Engineer: The target is a DUF7253 domain-containing protein, possibly just one domain of it: MAKFWGKFGFVETAETVPGVWTDVETERDYTGDLLRNSARWEAEDKTNGDIVVNNHISVVMDDWISDPEHLSALRWVKFGNAHTKWAVTSVTMDWPRVTINLGGEYKR
The starting design is a 63-residue minibinder: SLEQRIADLKEEIQKLRNDLEEVEAEARAAGDDEDLLSPAQTIRDQISNLESFLAEFEAELAS

Co-folded model of the target and the binder:
């Protein structure tokens, strides 16, 4: 069983100055379990320049992601100290854990 | 049920404490490698958050 450690990226719209609303990024560290799909290991997008990661990550809830607004703002995952952002495709609540499904590289 | 949520929290906290011991032992063996210290701090924070949830549920059960 592989362990996950990395960062979750959240994007929320906030009023940064009076009358101006911008997207604010927040990153927080999480650990958990990496649930590999070993049946999906080749031929996803070999020539299109898109790389797809079909991983499921299970982390315990904390005070931040127990708030549905924060959880709905979750956009990417980084593994360890890597800089690559992997897009979050879905989130499932299995209290006291959250399962996060990843897809391709986050482009926004 | 409230009792089941409390039991689930206690189980998760124990798993996290076991993980923390392993990570801290690895960090000490590696001379307190910063790549291993960050996961340990993250686990400590997760335990603290679950203990807060546990305290809230136990207080609710007693009321």
């Amino acid at each position: 069983m592989a362990k996950f450690w990395g960062k979750f990226g959240f994007v929320e719209t906030a009023e940064t100055v009076p009358g101006v609303w911008t997207d604010v990024e927040t990153e927080r560290d999480y650990t958990g379990d990496l649930l590999r799909n070993s049946a999906r290991w080749e031929a996803e997008d070999k020539t299109n320049g898109d790389i797809v990661v079909n991983n499921h990550i299970s982390v315990v809830m904390d005070d931040w992601i127990s708030d549905p607004e924060h959880l709905s703002a979750l956009r990417w995952v980084k593994f360890g100290n890597a800089h690559t952002k992997w897009a979050v495709t879905s989130v499932t609540m299995d209290w006291p854990r959250v399962t996060i499904n990843l897809g391709g590289e986050y482009k926004r | 049920s409230l009792e089941q949520r409390i039991a689930d929290l206690k189980e998760e906290i124990q798993k996290l404490r076991n993980d923390l011991e392993e990570v801290e032992a690895e960090a000490r063996a590696a001379g307190d490698d910063e790549d291993l210290l960050s996961p340990a701090q993250t686990i400590r924070d997760q335990i603290s958050n679950l203990e807060s949830f546990l305290a809230e549920f136990e207080a609710e059960l007693a009321s």
Where do they meet?

Analyst: Two binder helices lie against the target's strands and loops. The strands present Lys3, Trp5, Asp29 through Thr31, Val60 and Arg97, while the loops supply Met61, Asp62, Trp95 and Pro96. All structures and binding effects here are computed estimates, untested by experiment. We compare each mutant with the reference, meaning the best design so far.

Engineer: What does R5V do?

Analyst: The binder's Arg5, in the first helix, rests against the target's Trp95. With valine, computed binding goes down, and the complex has no reliable placement. A short, branched side chain probably cannot cover the indole ring as arginine's long stem does.

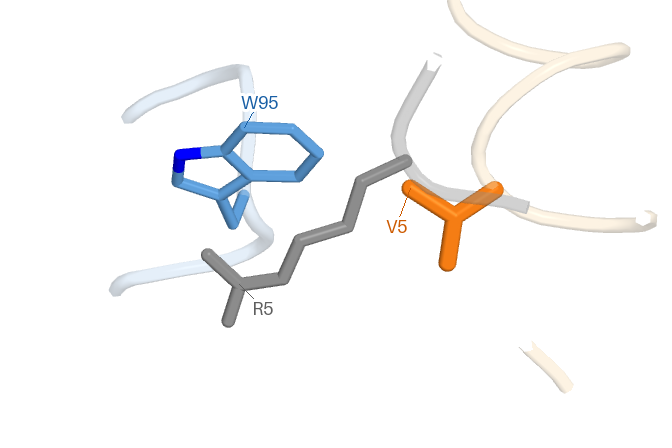
R5V beside the target's Trp95, with the old side chain gray, the new one orange and target residues blue. Here and below, any dashes link polar atoms that lie close in one sampled model; the text counts only contacts that most of the models share.

Engineer: And R5L, which is longer than valine?

Analyst: It replaces the same arginine on the target's Trp95 and also comes out behind in the prediction, with an uncertain pose. Hydrophobicity alone seems insufficient here; reach or flexibility may matter.

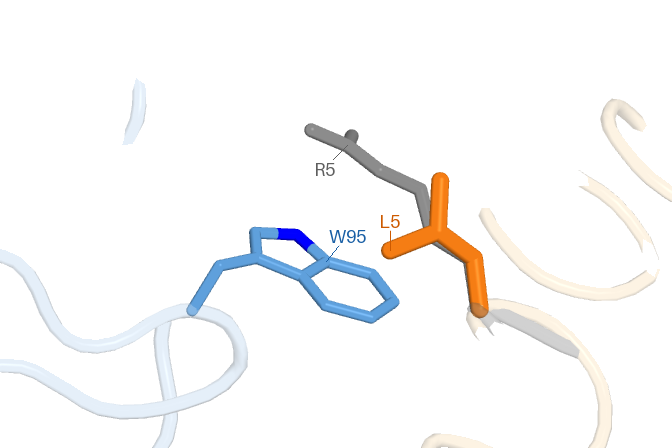
R5L laid onto the earlier design's pose, near the target's Trp95.

Engineer: What about E12D?

Analyst: The binder's Glu12, in the first helix, touches the target's Pro96 and forms a salt bridge with its Arg97. Aspartate brings a large predicted loss and no trustworthy pose. The charge is unchanged, so the likely problem is the missing methylene, which leaves the carboxylate less reach.

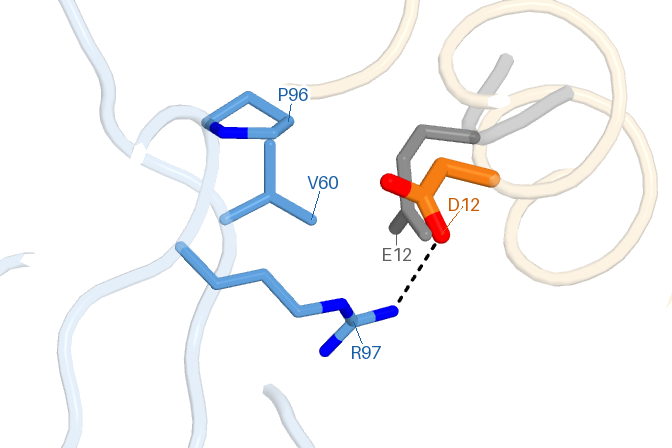
E12D with the target's Val60, Pro96 and Arg97.

Engineer: How do L9M, S38W and P39I fare together?

Analyst: The binder's Leu9 meets the target's Trp95, while Ser38 and Pro39, in its second helix, meet the target's Trp5. The mutant scores level with the reference, which stays. Met9 keeps its contact, Trp38 reaches the target's Trp5 and Thr31, and Ile39 finds no steady partner. The binder's Arg5 gains a backbone hydrogen bond with Trp95, but its Thr42 and Ile43 lose contacts along the target's Asp29 to Thr31. These shifts may cancel.

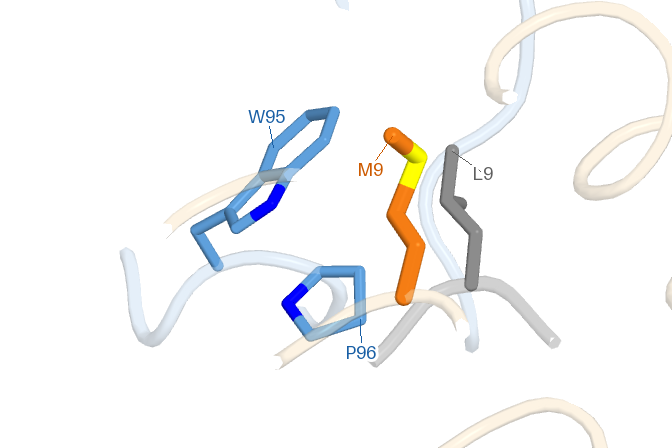
L9M with the target's Trp95 and Pro96.

Engineer: And R5I, S38I and Q46L?

Analyst: The binder's Arg5 and Ser38 touch the target's Trp95 and Trp5, respectively. Its Gln46, in the second helix, hydrogen-bonds to the target's Thr31, backbone included, and touches Val60. This mutant is predicted to bind far worse, and its position is unresolved. Leucine's side chain cannot make those hydrogen bonds, but branching at position 5 is also suspect, so no single edit takes the blame.

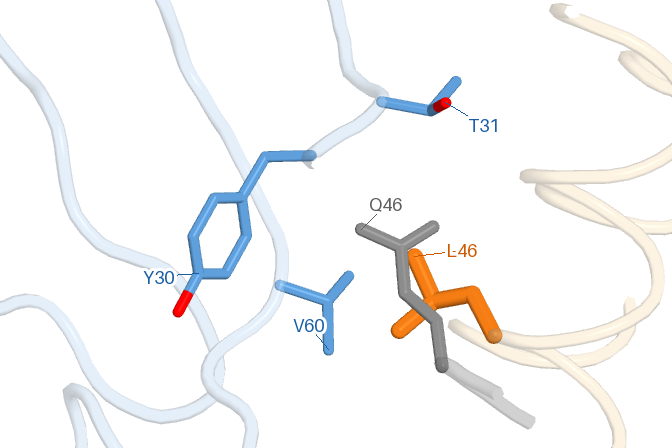
Q46L with the target's Tyr30, Thr31 and Val60.

Engineer: What happens with L9M, E12V and L50F?

Analyst: The binder's Leu9 lies on the target's Trp95, Glu12 on its Pro96 and Arg97, and Leu50 on its Val60. The result is a predicted loss, without a dependable pose. Valine cannot form the salt bridge, and phenylalanine may crowd the site, though their effects cannot be separated.

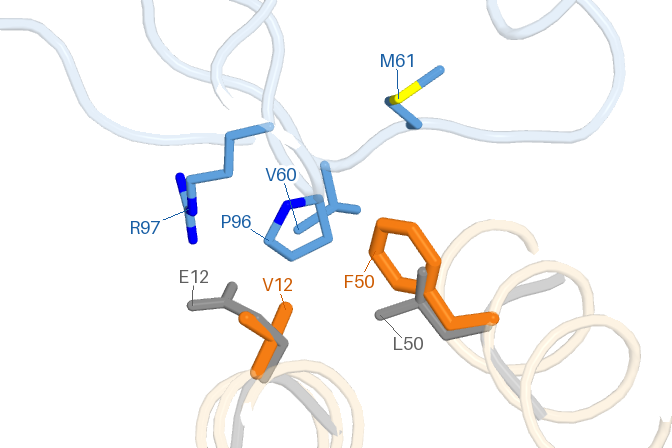
L50F and E12V laid onto the earlier design's pose, with the target's Val60, Met61, Pro96 and Arg97.

Engineer: What does E56K do?

Analyst: The binder's Glu56, in the second helix, has no steady target contact. The mutant comes out ahead in the prediction and becomes the reference. Lys56 has no steady partner either, although the binder's Asn49 gains a hydrogen bond to the backbone of the target's Asp63. The contacts explain little, but a positive charge may suit the acidic loop carrying Asp62 and Asp63.

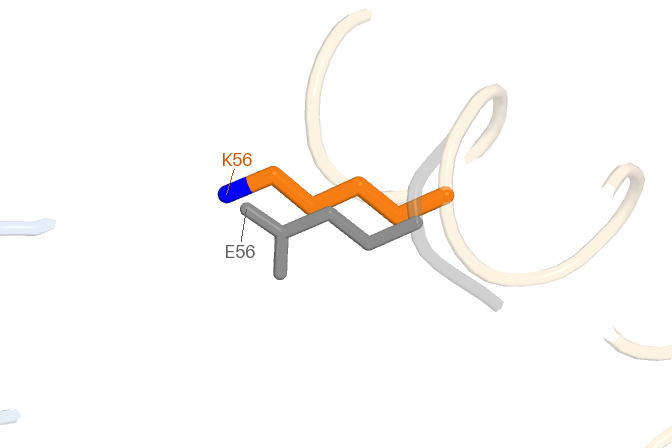
E56K, with no target residue close enough to be drawn.

Engineer: How about R5P, Q46E and F53Y?

Analyst: The binder's Arg5 touches the target's Trp95, Gln46 hydrogen-bonds to its Thr31, and Phe53 nestles against its Met61, Asp62 and Trp95. Computed binding goes down sharply, with no credible placement. Proline can disturb a helix, glutamate lacks glutamine's hydrogen-bond donor, and tyrosine adds a hydroxyl to accommodate. Any of these could contribute.

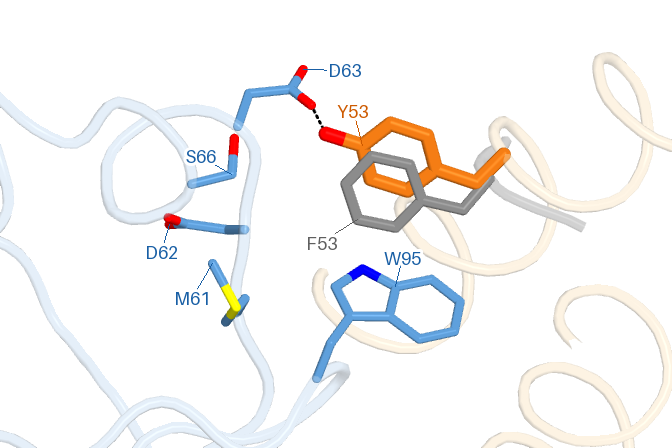
F53Y with the target's Met61, Asp62, Asp63, Ser66 and Trp95.

Engineer: And S38G, N49D and S52I?

Analyst: In this reference, the binder's Ser38 and Ser52 lack steady target contacts, while its Asn49 touches the target's Asp62 and hydrogen-bonds to Asp63. The mutant scores below the reference. Gly38 and Ile52 find no partners, and Asp49 loses the hydrogen bonds and sits near the like charge of Asp62. The binder's Asp8 gains the target's Trp95, but its Thr42 and Ile43 slip from the target's Asp29 and Thr31. Glycine may loosen the helix, though the cause is not isolated.

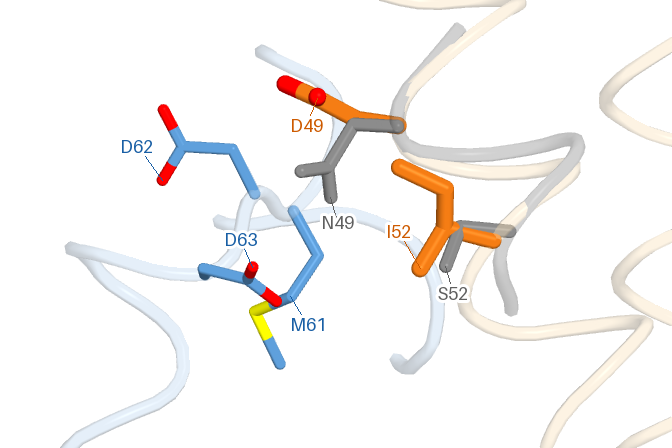
N49D and S52I with the target's Met61, Asp62 and Asp63.

Engineer: What about L50P?

Analyst: The binder's Leu50 sits in the second helix against the target's Val60. Computed binding is about unchanged, so the reference stays. Pro50 still touches Val60. The first helix gains contacts with the target's Val60, Trp95 and Pro96, while the second loses some with its Trp5, Asp29 and Tyr30. That trade may explain the tie, although proline inside a helix remains a folding risk.

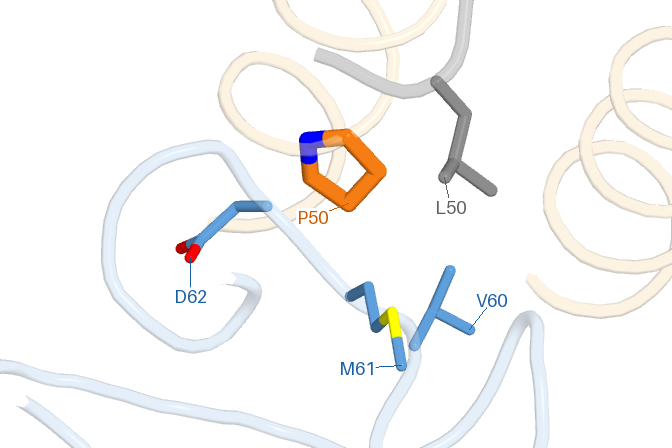
L50P with the target's Val60, Met61 and Asp62.

Engineer: And F57M?

Analyst: The binder's Phe57, late in the second helix, leans on the target's Trp95. Methionine is predicted to bind worse. It still reaches Trp95, while the binder's Glu12 gains the target's Val60 and its Gln46 loses some packing against the target's Thr31. A rigid aromatic ring probably fits the indole better at this position.

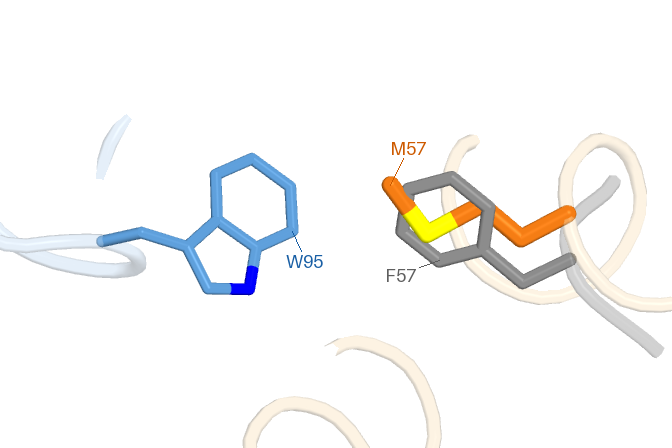
F57M beside the target's Trp95.

Engineer: What comes of R5M, L16K and S63Q?

Analyst: The binder's Arg5 touches the target's Trp95, its Leu16 touches the target's Val60, and its Ser63, in the terminal loop, has no steady partner. Together they bring a predicted gain, and all enter the reference. Met5 lies against Trp95 and forms a backbone hydrogen bond with it. Lys16 keeps Val60 and hydrogen-bonds to the target's Thr31, backbone included. The binder's Glu12 also reaches Val60, while Gln63 stays free. Methionine is long and unbranched like arginine's stem, and lysine combines a greasy stem with a donor tip. Both plausibly help, but neither is tested alone.

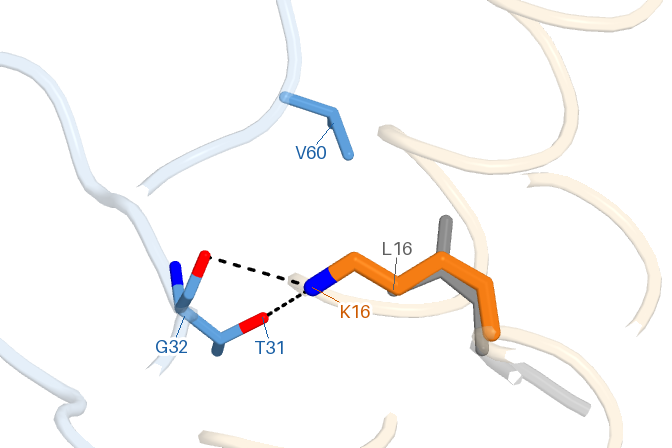
L16K with the target's Thr31, Gly32 and Val60.

Engineer: How do Q46F, L50F and F53H fare?

Analyst: The binder's Gln46 hydrogen-bonds to the target's Thr31 and, like Leu50, touches its Val60. The binder's Phe53 spans the target's Met61 to Asp63 and Trp95. The mutant falls far behind in the prediction, with no settled pose. Added rings may crowd Val60 while sacrificing hydrogen bonds, and histidine offers less hydrophobic surface. Their shares are unknown.

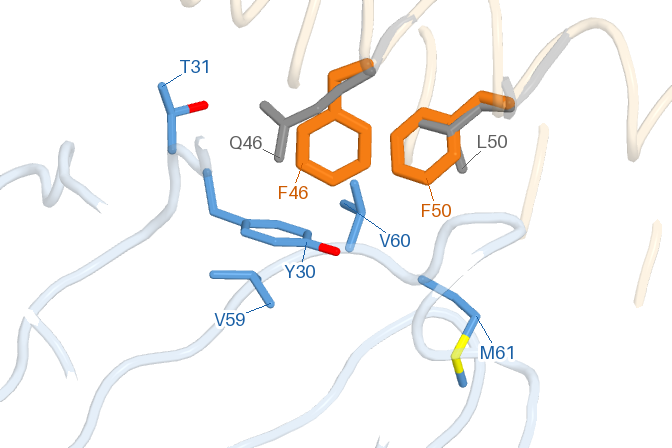
Q46F and L50F laid onto the earlier design's pose, with the target's Tyr30, Thr31, Val59, Val60 and Met61.

Engineer: What does E12I do?

Analyst: The binder's Glu12 now lies against the target's Val60, Pro96 and Arg97, keeping its salt bridge. Isoleucine scores far below the reference and gives no reliable pose. Together with the aspartate result, this suggests the position needs both negative charge and glutamate's length.

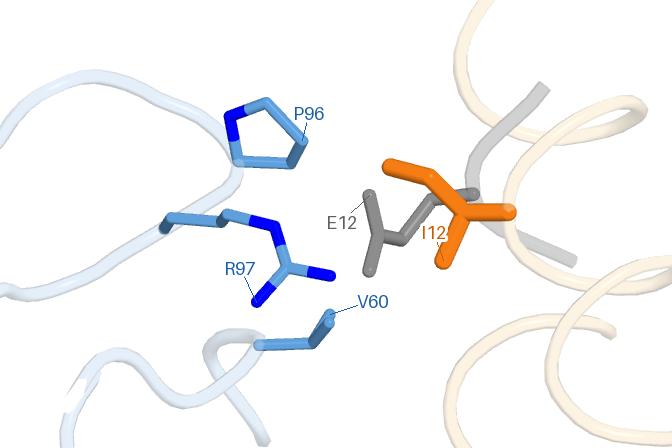
E12I with the target's Val60, Pro96 and Arg97.

Engineer: And K16V, D19E and P39G?

Analyst: The binder's Lys16 engages the target's Thr31 and Val60, Asp19 pairs with its Lys3, and Pro39 touches its Trp5. The predicted loss is large. Val16 only grazes the target's Arg97, Glu19 keeps the salt bridge but approaches the target's negative Asp33, and Gly39 has no steady contact. The binder's Leu9 gains the target's Pro96, but its Glu12 and Thr42 lose packing. Lost hydrogen bonds, repulsion and a floppier helix could all contribute.

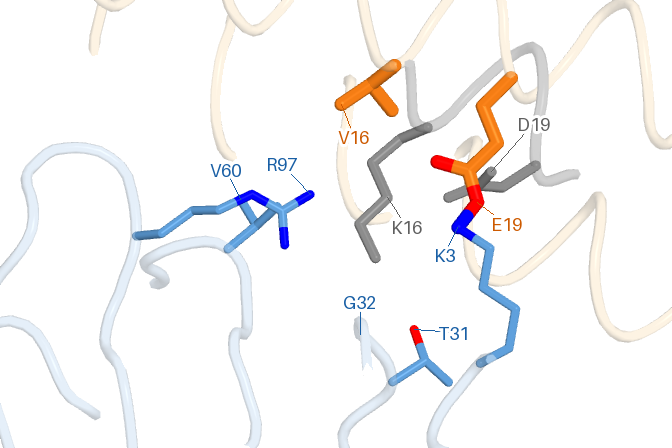
K16V and D19E with the target's Lys3, Thr31, Gly32, Val60 and Arg97.

Engineer: What about P39E?

Analyst: The binder's Pro39, early in the second helix, rests on the target's Trp5. Computed binding goes up, and the edit joins the reference. Glu39 keeps that contact, and the binder's Asp35 now touches the ring too. Glutamate may let this stretch of helix settle more fully against the tryptophan.

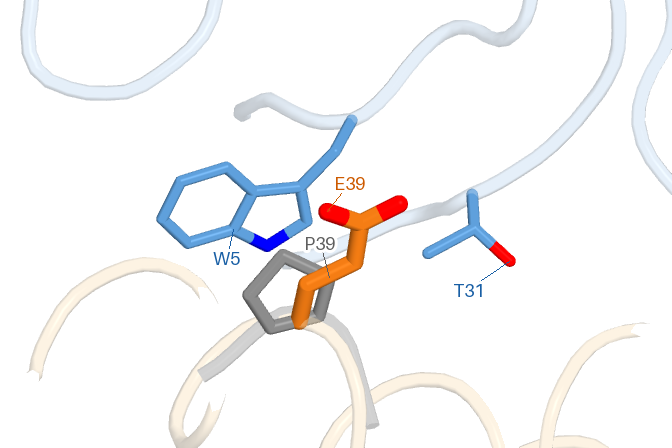
P39E with the target's Trp5 and Thr31.

Engineer: And N49D on its own?

Analyst: The binder's Asn49 touches the target's Asp62 and Asp63, hydrogen-bonding to the latter. This mutant scores above the reference and replaces it. Asp49 forms a salt bridge with the target's Arg28, which probably outweighs the like charge of Asp62. The binder's Gln46 and Leu50 gain the target's Tyr30 and Asp62, respectively, while its Lys16 and Gln46 leave Val60 and its Lys15 nears the target's positive Arg97. The earlier mutant with N49D lacked the Arg28 bridge and had different companion edits, so context seems to matter.

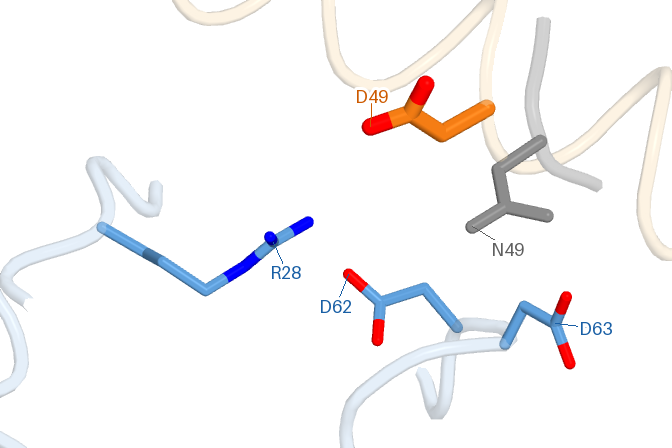
N49D with the target's Arg28, Asp62 and Asp63.

Engineer: Which design is best overall?

Analyst: The one carrying R5M, L16K, P39E, N49D, E56K and S63Q. It is predicted to bind far better than the start, with a confidently modeled interface in which its Lys56 now forms a salt bridge with the target's Asp63. Its sequence is: SLEQMIADLKEEIQKKRNDLEEVEAEARAAGDDEDLLSEAQTIRDQISDLESFLAKFEAELAQ

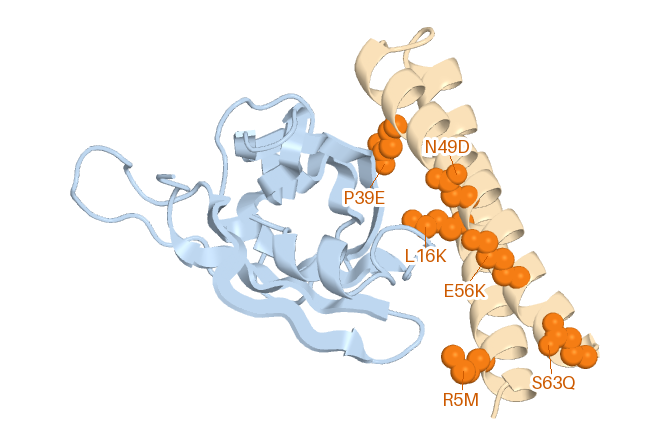
The whole final complex, with the target pale blue, the binder pale orange and side chains that differ from the start as orange spheres.

Engineer: So what does this target want from a binder?

Analyst: The predictions favor covering both target tryptophans. Around Trp95, that means a long, unbranched side chain at binder position 5, leucine at 9 and phenylalanine at 53 and 57. At Trp5, they favor glutamate at binder position 39, supported by Asp35, Ser38 and Thr42.

In the middle, they favor hydrogen-bond donors, the binder's Lys16 and Gln46, facing the target's Thr31, with modestly sized Leu50 against the target's Val60. The evidence for these, and for Phe53, comes mostly from combined edits.

They also favor matched charges: the binder's Glu12 with the target's Arg97, Asp19 with Lys3, Asp49 with Arg28, and Lys56 with Asp63. The clearest things to avoid are shortening or neutralizing the binder's Glu12, putting branched aliphatic residues at position 5, and giving up the ring at 57. Less certainly, the predictions disfavor replacing Gln46, adding bulk at 50, and placing glycine at 38 or 39.